Client: The target is a plasmid stabilization protein from unclassified Ignavibacteria.

Target sequence: MKITILQPAQLEIIEAFEYYEYSTKGLGFQFLNEIDHSINLIKNFSDLWTKLNPKSKIRKCVVKKFPYCIYYSSGTHILTIIAVAHFHREPMYWKERIS

Starting antibody Fv, with heavy (HC) and light (LC) chains each numbered sequentially: VH: EVQLVESGGGLVQPGGSLRLSCAASGFLHFLMILNWVRQAPGKGLEWVGEIRMKRKEYTTHYAESVKGRFTISRDDSKNSLYLQMNSLKTEDTAVYYCARSFPSYGDQYIPFGGKDPWGQGTTVTVSS VL: DIVMTQTPLSLSVTPGQPASISCKSSQSMVDSEGDSMLNWVLQKPGQSPQRLIYEVNKRASGVPDRFSGSGSGTDFTLKISRVEAEDVGVYYCMQGYPPLTFGQGTKLEIK

Structure prediction before any mutation:
Amino acid sequence: MKITILQPAQLEIIEAFEYYEYSTKGLGFQFLNEIDHSINLIKNFSDLWTKLNPKSKIRKCVVKKFPYCIYYSSGTHILTIIAVAHFHREPMYWKERIS
Amino acid sequence: EVQLVESGGGLVQPGGSLRLSCAASGFLHFLMILNWVRQAPGKGLEWVGEIRMKRKEYTTHYAESVKGRFTISRDDSKNSLYLQMNSLKTEDTAVYYCARSFPSYGDQYIPFGGKDPWGQGTTVTVSS
Amino acid sequence: DIVMTQTPLSLSVTPGQPASISCKSSQSMVDSEGDSMLNWVLQKPGQSPQRLIYEVNKRASGVPDRFSGSGSGTDFTLKISRVEAEDVGVYYCMQGYPPLTFGQGTKLEIK
Repeated sequence: MKITILQPAQLEIIEAFEYYEYSTKGLGFQFLNEIDHSINLIKNFSDLWTKLNPKSKIRKCVVKKFPYCIYYSSGTHILTIIAVAHFHREPMYWKERIS
Repeated sequence: EVQLVESGGGLVQPGGSLRLSCAASGFLHFLMILNWVRQAPGKGLEWVGEIRMKRKEYTTHYAESVKGRFTISRDDSKNSLYLQMNSLKTEDTAVYYCARSFPSYGDQYIPFGGKDPWGQGTTVTVSS
Repeated sequence: DIVMTQTPLSLSVTPGQPASISCKSSQSMVDSEGDSMLNWVLQKPGQSPQRLIYEVNKRASGVPDRFSGSGSGTDFTLKISRVEAEDVGVYYCMQGYPPLTFGQGTKLEIK
């Protein structure tokens, strides 16, 4: 299973890291650890999280300890991380990333 | 655990060129400072150079012994690090390793590197 | 750049006896949180380097508890409480702040 993080999602991880690390030294690295943990769970248990709707291939994983969700899709051989979004972002703002 | 795999080594004549690759497993490679480290036969470990992440504009720094001859690059979409070696000298004969170090964040040094397993390295031999 | 200086450069030890290796840095290695990015690496004959100790005193996975690290500021020490035949090799201290720098190495041999 190959894992791909889309560039906009990479930037979202970087921005969140910078926000938390600027707020409190070490907190940004705690955030990265939870992201890494979540991606490993998704890799091993990709079907455990709820689809956005019955016909969507997009699933949402809530990140432990931080108000962020990982939106991802799982193909036969590729796991794609589409977005890493704060809870308060507008729903589906990342839709254009998957056309 | 991240795994680091070096490749591209070989036998080359003085003045020749060679390109090394390093593949990294894991998902957060794009946040890391990436390094090349080498070890000449019977000698200690020597830092060769580094390349910073995209948000630092992929800035590079080199050991004086290789400056102007070696170029480091990276491809974050492939979790890969490269070392282009030109004008090779016999002194460049070594086993080459890649290593990751933690992000440069303002003036702060944040410990994250040093936990990675070392790869097997790739051997470069420069001789007539 | 932070210069790392190891002593001794060579050490010959009777099996079962302790060993101690010193590493000194040219600058204090204490960050604002009191942490130091000082690592120890072992290279056994004919092998790639392997992790031994990270963050001064934390053993890497699979490393026996006879290995311990200590120190602060500019002075760091690796100790082996009872040297075994499998411990032969070259020990390097390494600082993990950019740019990475290494001590000269300490060769450990069995008498």

Consultant: All structures and binding outcomes here are a computer model's predictions, not measurements.

Client: With HC F30L and R55L, is binding to the target tightened or loosened?

Consultant: Loosened, going by the prediction. The variant gives up an aromatic ring in CDR-H1 and a positive charge in CDR-H2. Neither it nor the starting design has a reliable pose, so no particular contact can be blamed. The starting design remains our baseline, the best so far.

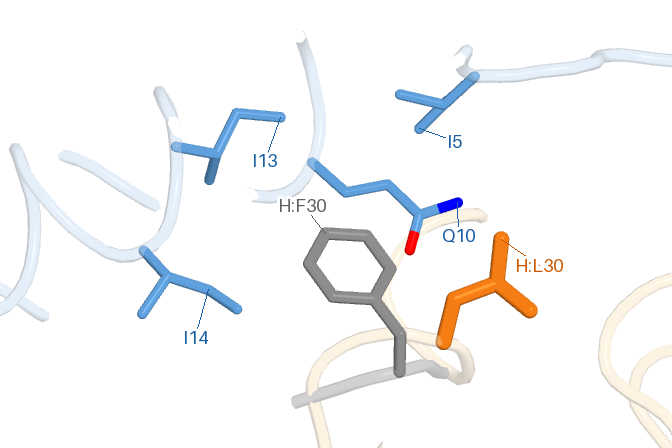
HC F30L is shown with target I5, Q10, I13 and I14, the old side chain in gray, the new in orange and target residues in blue. These views use one predicted model apiece and draw its polar contacts as dashes; some don't hold up in repeat predictions, and the text doesn't count them.

Client: Is the HC F30T, K54N variant going to bind the target worse?

Consultant: Yes, it is predicted to be worse. Smaller polar side chains replace the CDR-H1 ring and a CDR-H2 lysine. Losing hydrophobic surface could matter, but the placement is too uncertain to tell.

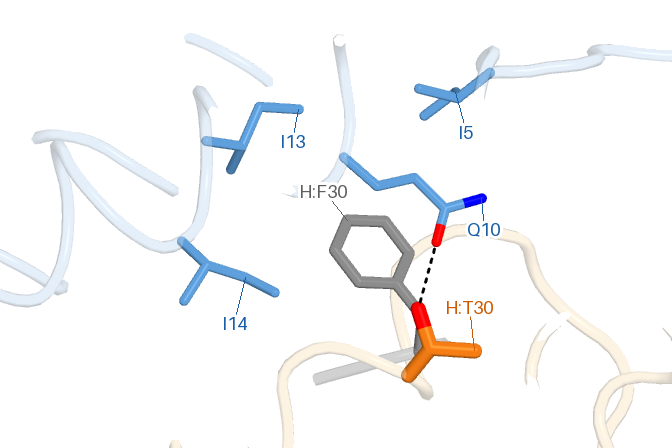
HC F30T is shown with target I5, Q10, I13 and I14.

Client: How would you describe the impact of HC Y109L and I110V on binding?

Consultant: Negligible, as modelled. Both CDR-H3 side chains shrink while keeping hydrophobic character. The antibody still has no dependable position on the target, and the baseline stays.

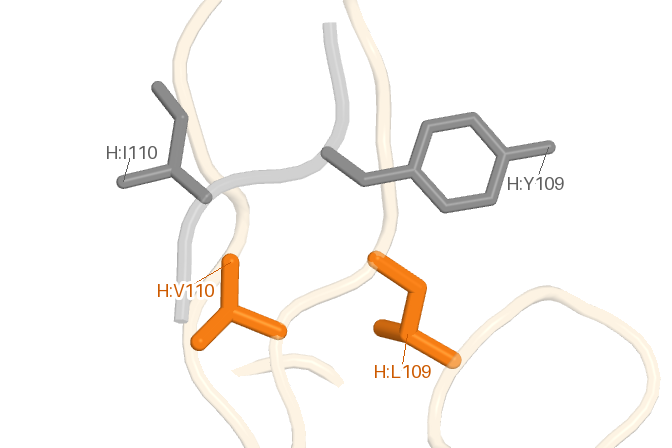
HC Y109L and I110V are shown with the old binder overlaid on the new pose and no target residue near enough to draw.

Client: Do HC L31N and F112S tighten or loosen binding?

Consultant: They are expected to loosen it. Hydrophobic residues in CDR-H1 and CDR-H3 turn polar, which generally makes them harder to bury, though there are no trustworthy contacts to confirm that explanation.

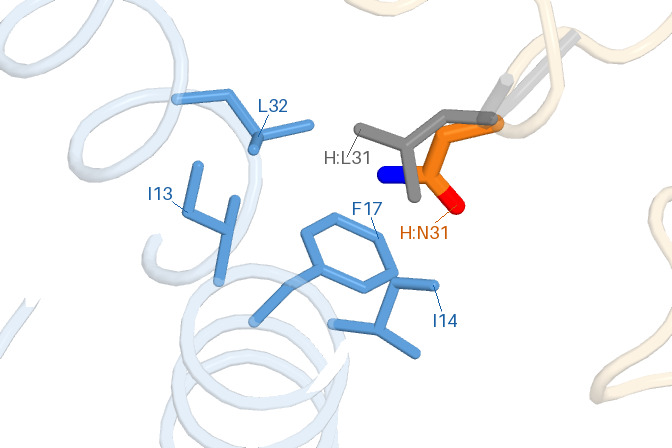
HC L31N is shown with target I13, I14, F17 and L32.

Client: Will the LC D31K, E33A variant bind worse?

Consultant: No, about equally, the model suggests. CDR-L1 loses two negative charges and gains a positive one, yet this sizeable shift leaves the pose unresolved. Neither mutation is kept.

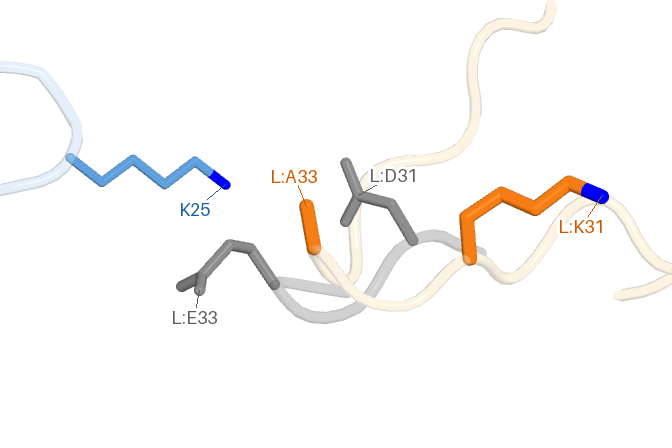
LC D31K and E33A are shown with target K25, the old binder overlaid on the new pose.

Client: What is the impact of HC L31D and P103L?

Consultant: Negative, by prediction. CDR-H1 trades a hydrophobic residue for a charge, and CDR-H3 loses a proline that restricts its backbone. Either could be costly, but without a settled pose the cause stays open.

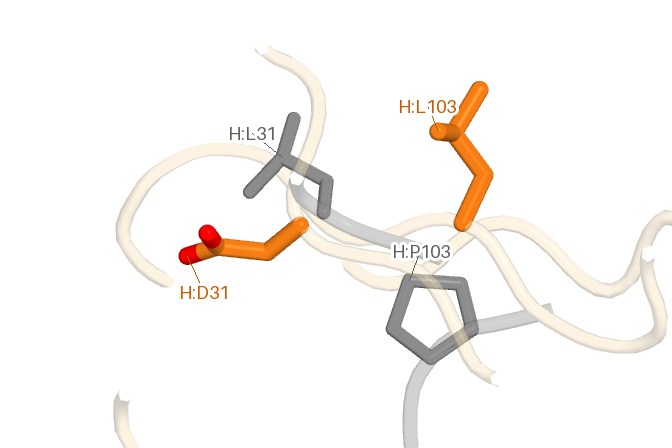
HC L31D and P103L are shown with the old binder overlaid on the new pose and no target residue within drawing range.

Client: With HC F30K and P103W, is binding tightened or loosened?

Consultant: Loosened, by the look of the model. A flexible, charged side chain replaces the CDR-H1 ring, and a bulky indole replaces the proline. Contacts remain too uncertain to explain it, and the starting design is still the baseline.

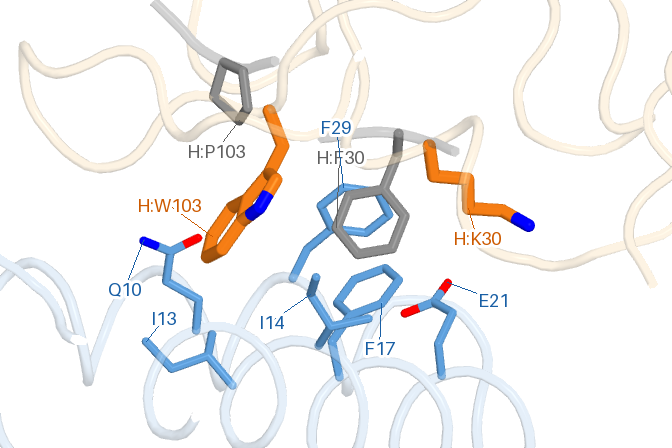
HC F30K and P103W are shown with target Q10, I13, I14, F17, E21 and F29, the old binder overlaid on the new pose.

Client: Is the variant with HC K54M and LC E33N going to bind worse?

Consultant: No, it is predicted to bind better, and a credible pose emerges. HC M54, in CDR-H2, rests against Q7 and L11 on a target helix, while LC N33 makes no consistent contact. Methionine offers much of lysine's reach without its charge, which plausibly suits a leucine neighbor, although the two mutations cannot be separated. Both enter the baseline.

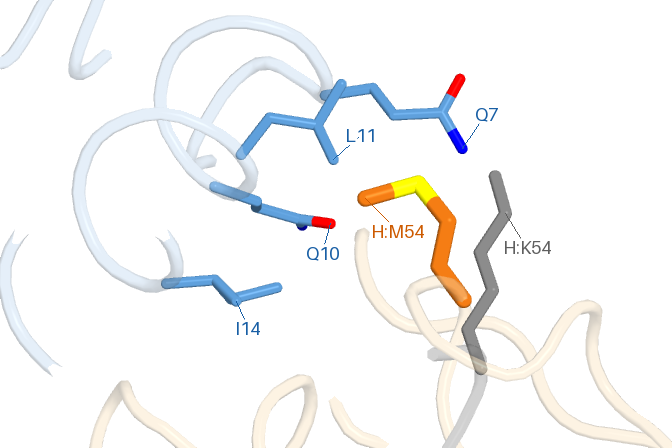
HC K54M is shown with target Q7, Q10, L11 and I14.

Client: How would you describe the effect of HC F30I and Y109F?

Consultant: Strongly negative in the prediction, and the pose becomes unreliable again. In the baseline, HC F30 nestles against target Q10, I13 and I14, whereas HC Y109 has no stable contact. I suspect branched isoleucine cannot cover that helical surface as the flat ring does, but an indirect effect of HC Y109F remains possible.

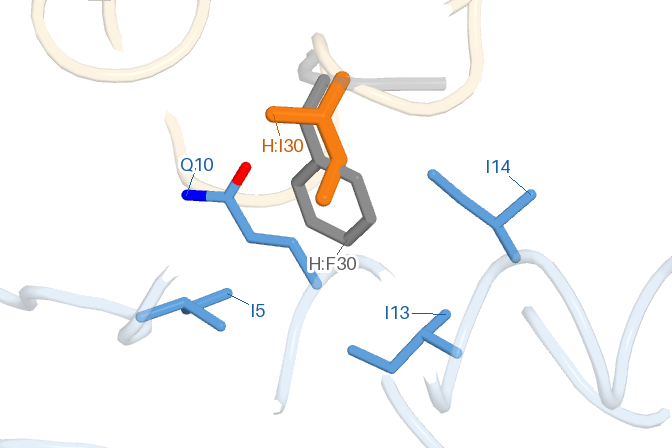
HC F30I is shown with target I5, Q10, I13 and I14.

Client: Do HC M54E and I110S make binding tighter or looser?

Consultant: Looser, as computed. HC E54 hydrogen-bonds to target Q7 but gives up methionine's packing against Q7 and L11. HC position 110 only grazes target F29 with either side chain. The lost nonpolar contact at HC 54 therefore seems the likelier cause; a new hydrogen bond need not repay it.

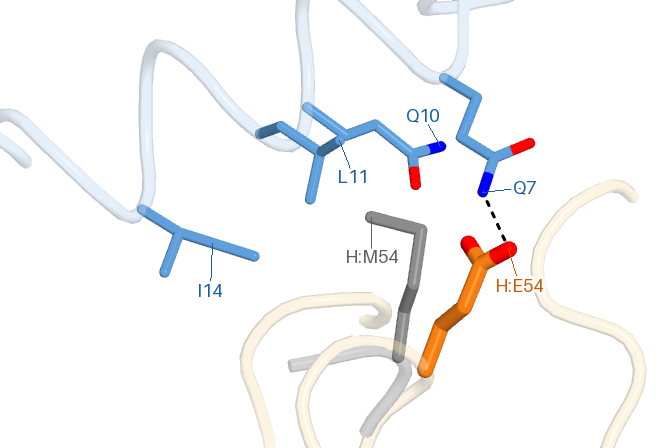
HC M54E is shown with target Q7, Q10, L11 and I14.

Client: Is the HC R55L, Y109K variant going to bind worse?

Consultant: Yes, far worse according to the model, with no dependable pose left. Baseline HC R55 lies along target I14 and forms a salt bridge with E18. Leucine can supply hydrophobic surface but cannot pair with the acid, which may explain the drop. The new charge at HC 109, previously without a lasting contact, could also contribute.

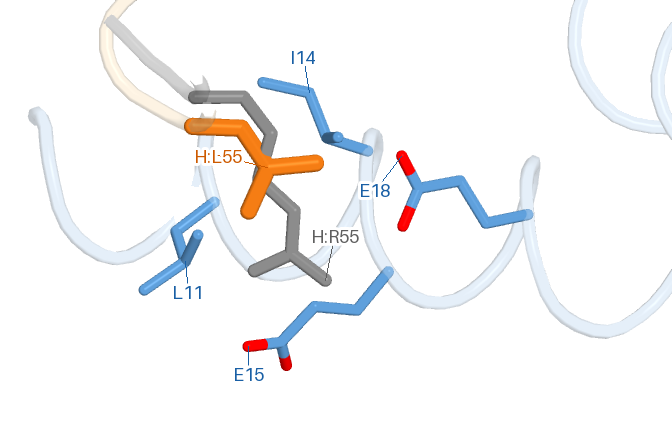
HC R55L is shown with target L11, I14, E15 and E18.

Client: What impact do HC M53N and I110F have on binding?

Consultant: A positive one, the prediction says. HC N53 meets target I14, where methionine had no regular contact, and HC F110 presses against target F29, which isoleucine only brushed. Elsewhere, HC L31 gains target F17, HC M54 gains Q10 and HC R55 gains L11, while HC F27 loses N40. The benefit may come from this broader packing, with neither mutation singled out. Both join the baseline.

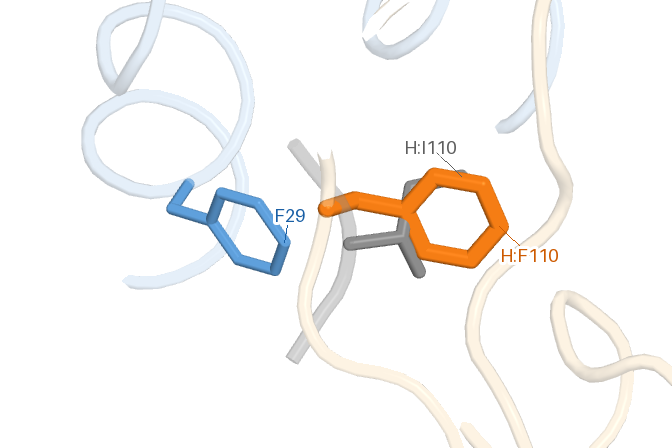
HC I110F is shown with target F29.

Client: With HC F27Y and LC D35L, is binding tightened or loosened?

Consultant: Seemingly neither, in the model. In CDR-H1, HC F27 contacts target I5, D36 and I39; tyrosine keeps I39, exchanges the others for I3 and hydrogen-bonds to N40. In CDR-L1, LC D35L turns a salt bridge with target K25 into simple packing. Gains and losses may cancel, and the baseline is unchanged.

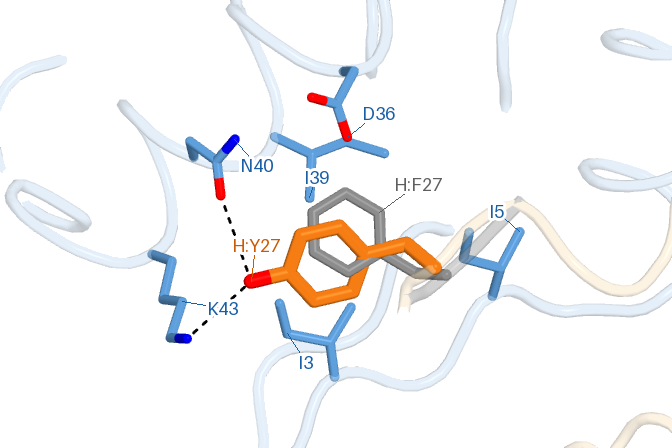
HC F27Y is shown with target I3, I5, D36, I39, N40 and K43.

Client: Will the HC F110S, G113Q variant bind worse?

Consultant: No, its predicted binding is better. HC S110 gives up the ring's contact with target F29, but HC Q113 now skims that residue, unlike the glycine, and HC K115 settles against it. HC R55 also loses its packing against target E18. These contacts do not clearly explain the gain; perhaps replacing flexible glycine favors a useful CDR-H3 shape. This variant becomes the baseline.

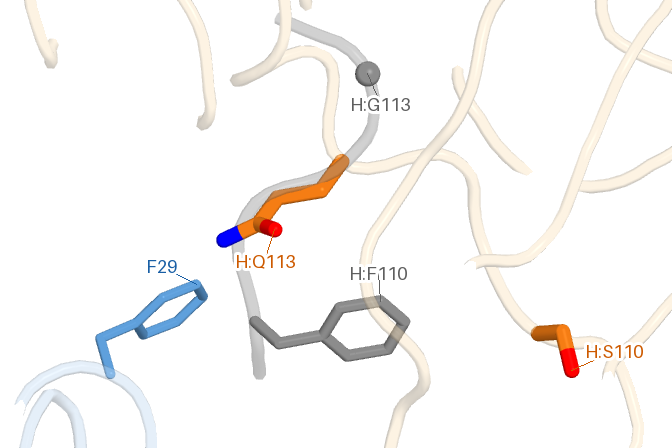
HC F110S and G113Q are shown with target F29, the old binder overlaid on the new pose.

Client: How would you describe the impact of HC M32Y and F102S?

Consultant: Most likely negligible, as predicted. HC 32 holds no steady contact either way. HC F102, in CDR-H3, sits against target F17, F29 and L32, while serine scarcely reaches F29. HC K115 loses target F29 and LC E55 loses its salt bridge to target K25. In return, HC R55 regains packing on target E18, and LC K58 is no longer near the like-charged K25. The contacts hardly account for such tolerance. The baseline stays.

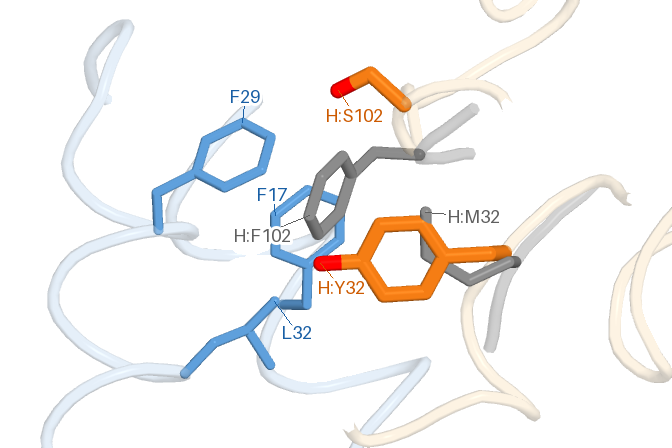
HC M32Y and F102S are shown with target F17, F29 and L32.

Client: Do HC L31V and Y105G tighten or loosen binding?

Consultant: Neither, by the look of the prediction. HC L31 touches target I14, F17 and L32, and the shorter valine keeps only L32. HC Y105 lies against target E18 and Y22, which glycine merely grazes. HC R55 recovers packing on E18, perhaps compensating in part. The lost contacts seem dispensable in this combination, but neither mutation is carried forward.

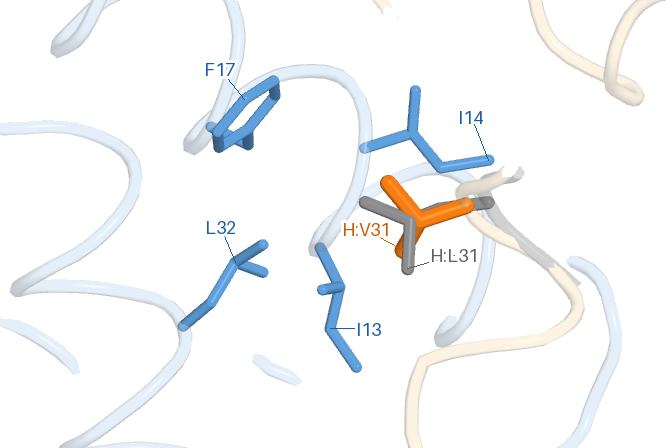
HC L31V is shown with target I13, I14, F17 and L32.

Client: Is the HC F102M, Y105R variant going to bind worse?

Consultant: Yes, worse is the expectation. HC M102 retains target F17 and F29 but loses L32, and HC K115 loses F29. HC R105 lies against target E21 and K25 instead of tyrosine's E18 and Y22. Since variants with serine and glycine at these positions hold level, lost packing alone is a weak explanation. A positive charge beside target K25 may be the trouble, though that is an inference.

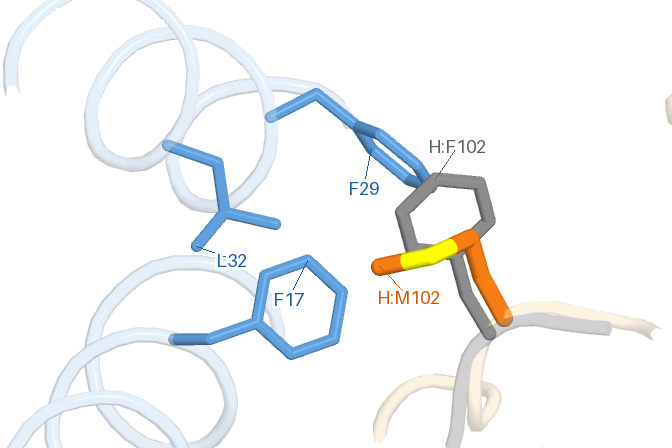
HC F102M is shown with target F17, F29 and L32.

Client: What is the impact of HC L31Y and N53S on binding?

Consultant: Strongly negative, as modelled, and the pose shifts. HC Y31 keeps target I14 and F17 but loses L32, and HC S53 loses asparagine's light touch on I14. HC F30, R55 and P103 lose packing against target I5, E15 and F17 respectively. New contacts from HC S110 and P111 to target F29, and LC N33 to target K25, apparently fail to compensate. Tyrosine may be too bulky where leucine and valine fit, though HC N53S could share the blame.

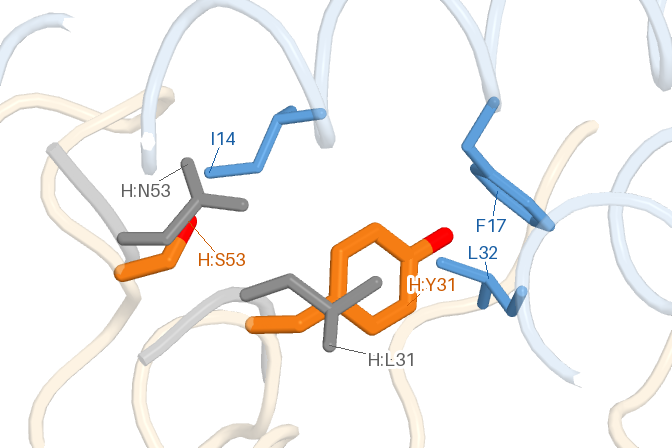
HC L31Y and N53S are shown with target I14, F17 and L32.

Client: Which design is best overall?

Consultant: The one carrying HC M53N, K54M, I110S and G113Q with LC E33N. Its predicted binding is far better than the starting design's, with moderate confidence in the interface.

Its sequence is: VH: EVQLVESGGGLVQPGGSLRLSCAASGFLHFLMILNWVRQAPGKGLEWVGEIRNMRKEYTTHYAESVKGRFTISRDDSKNSLYLQMNSLKTEDTAVYYCARSFPSYGDQYSPFQGKDPWGQGTTVTVSS VL: DIVMTQTPLSLSVTPGQPASISCKSSQSMVDSNGDSMLNWVLQKPGQSPQRLIYEVNKRASGVPDRFSGSGSGTDFTLKISRVEAEDVGVYYCMQGYPPLTFGQGTKLEIK

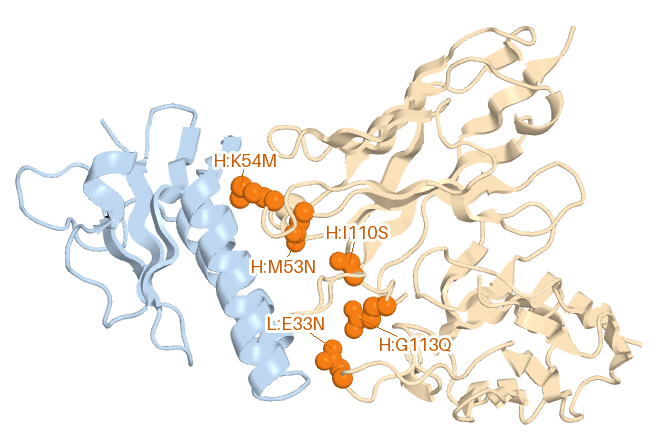
The whole final complex is shown with the target pale blue, the binder pale orange and side chains that differ from the start as orange spheres.

Client: So what does this target want from a binder?

Consultant: The predictions favor hydrophobic coverage of its helices, mainly by the heavy chain, with complementary charges alongside. The strongest indications are an aromatic HC F30 against target I5, Q10, I13 and I14, and a modest aliphatic residue like HC L31 against target I14, F17 and L32. In CDR-H2, they favor uncharged HC M54 beside target Q7 and L11, and long, positive HC R55, which lies along target L11 and I14 and forms salt bridges with E15 and E18.

Other contacts appear more forgiving. HC F27 covers target I3, I39, N40 and K43, HC F102 meets the target's F17, F29 and L32 patch, and HC Y105 reaches target E18 and Y22. HC L28, P103 and K115 also touch that patch, while LC D35 and E55 pair with target K25.

The predictions argue against losing the ring at HC 30, polar or bulky residues at HC 31, charge at HC 54, removing HC R55, and arginine at HC 105. Because the mutations all come in pairs, each of these preferences remains an inference.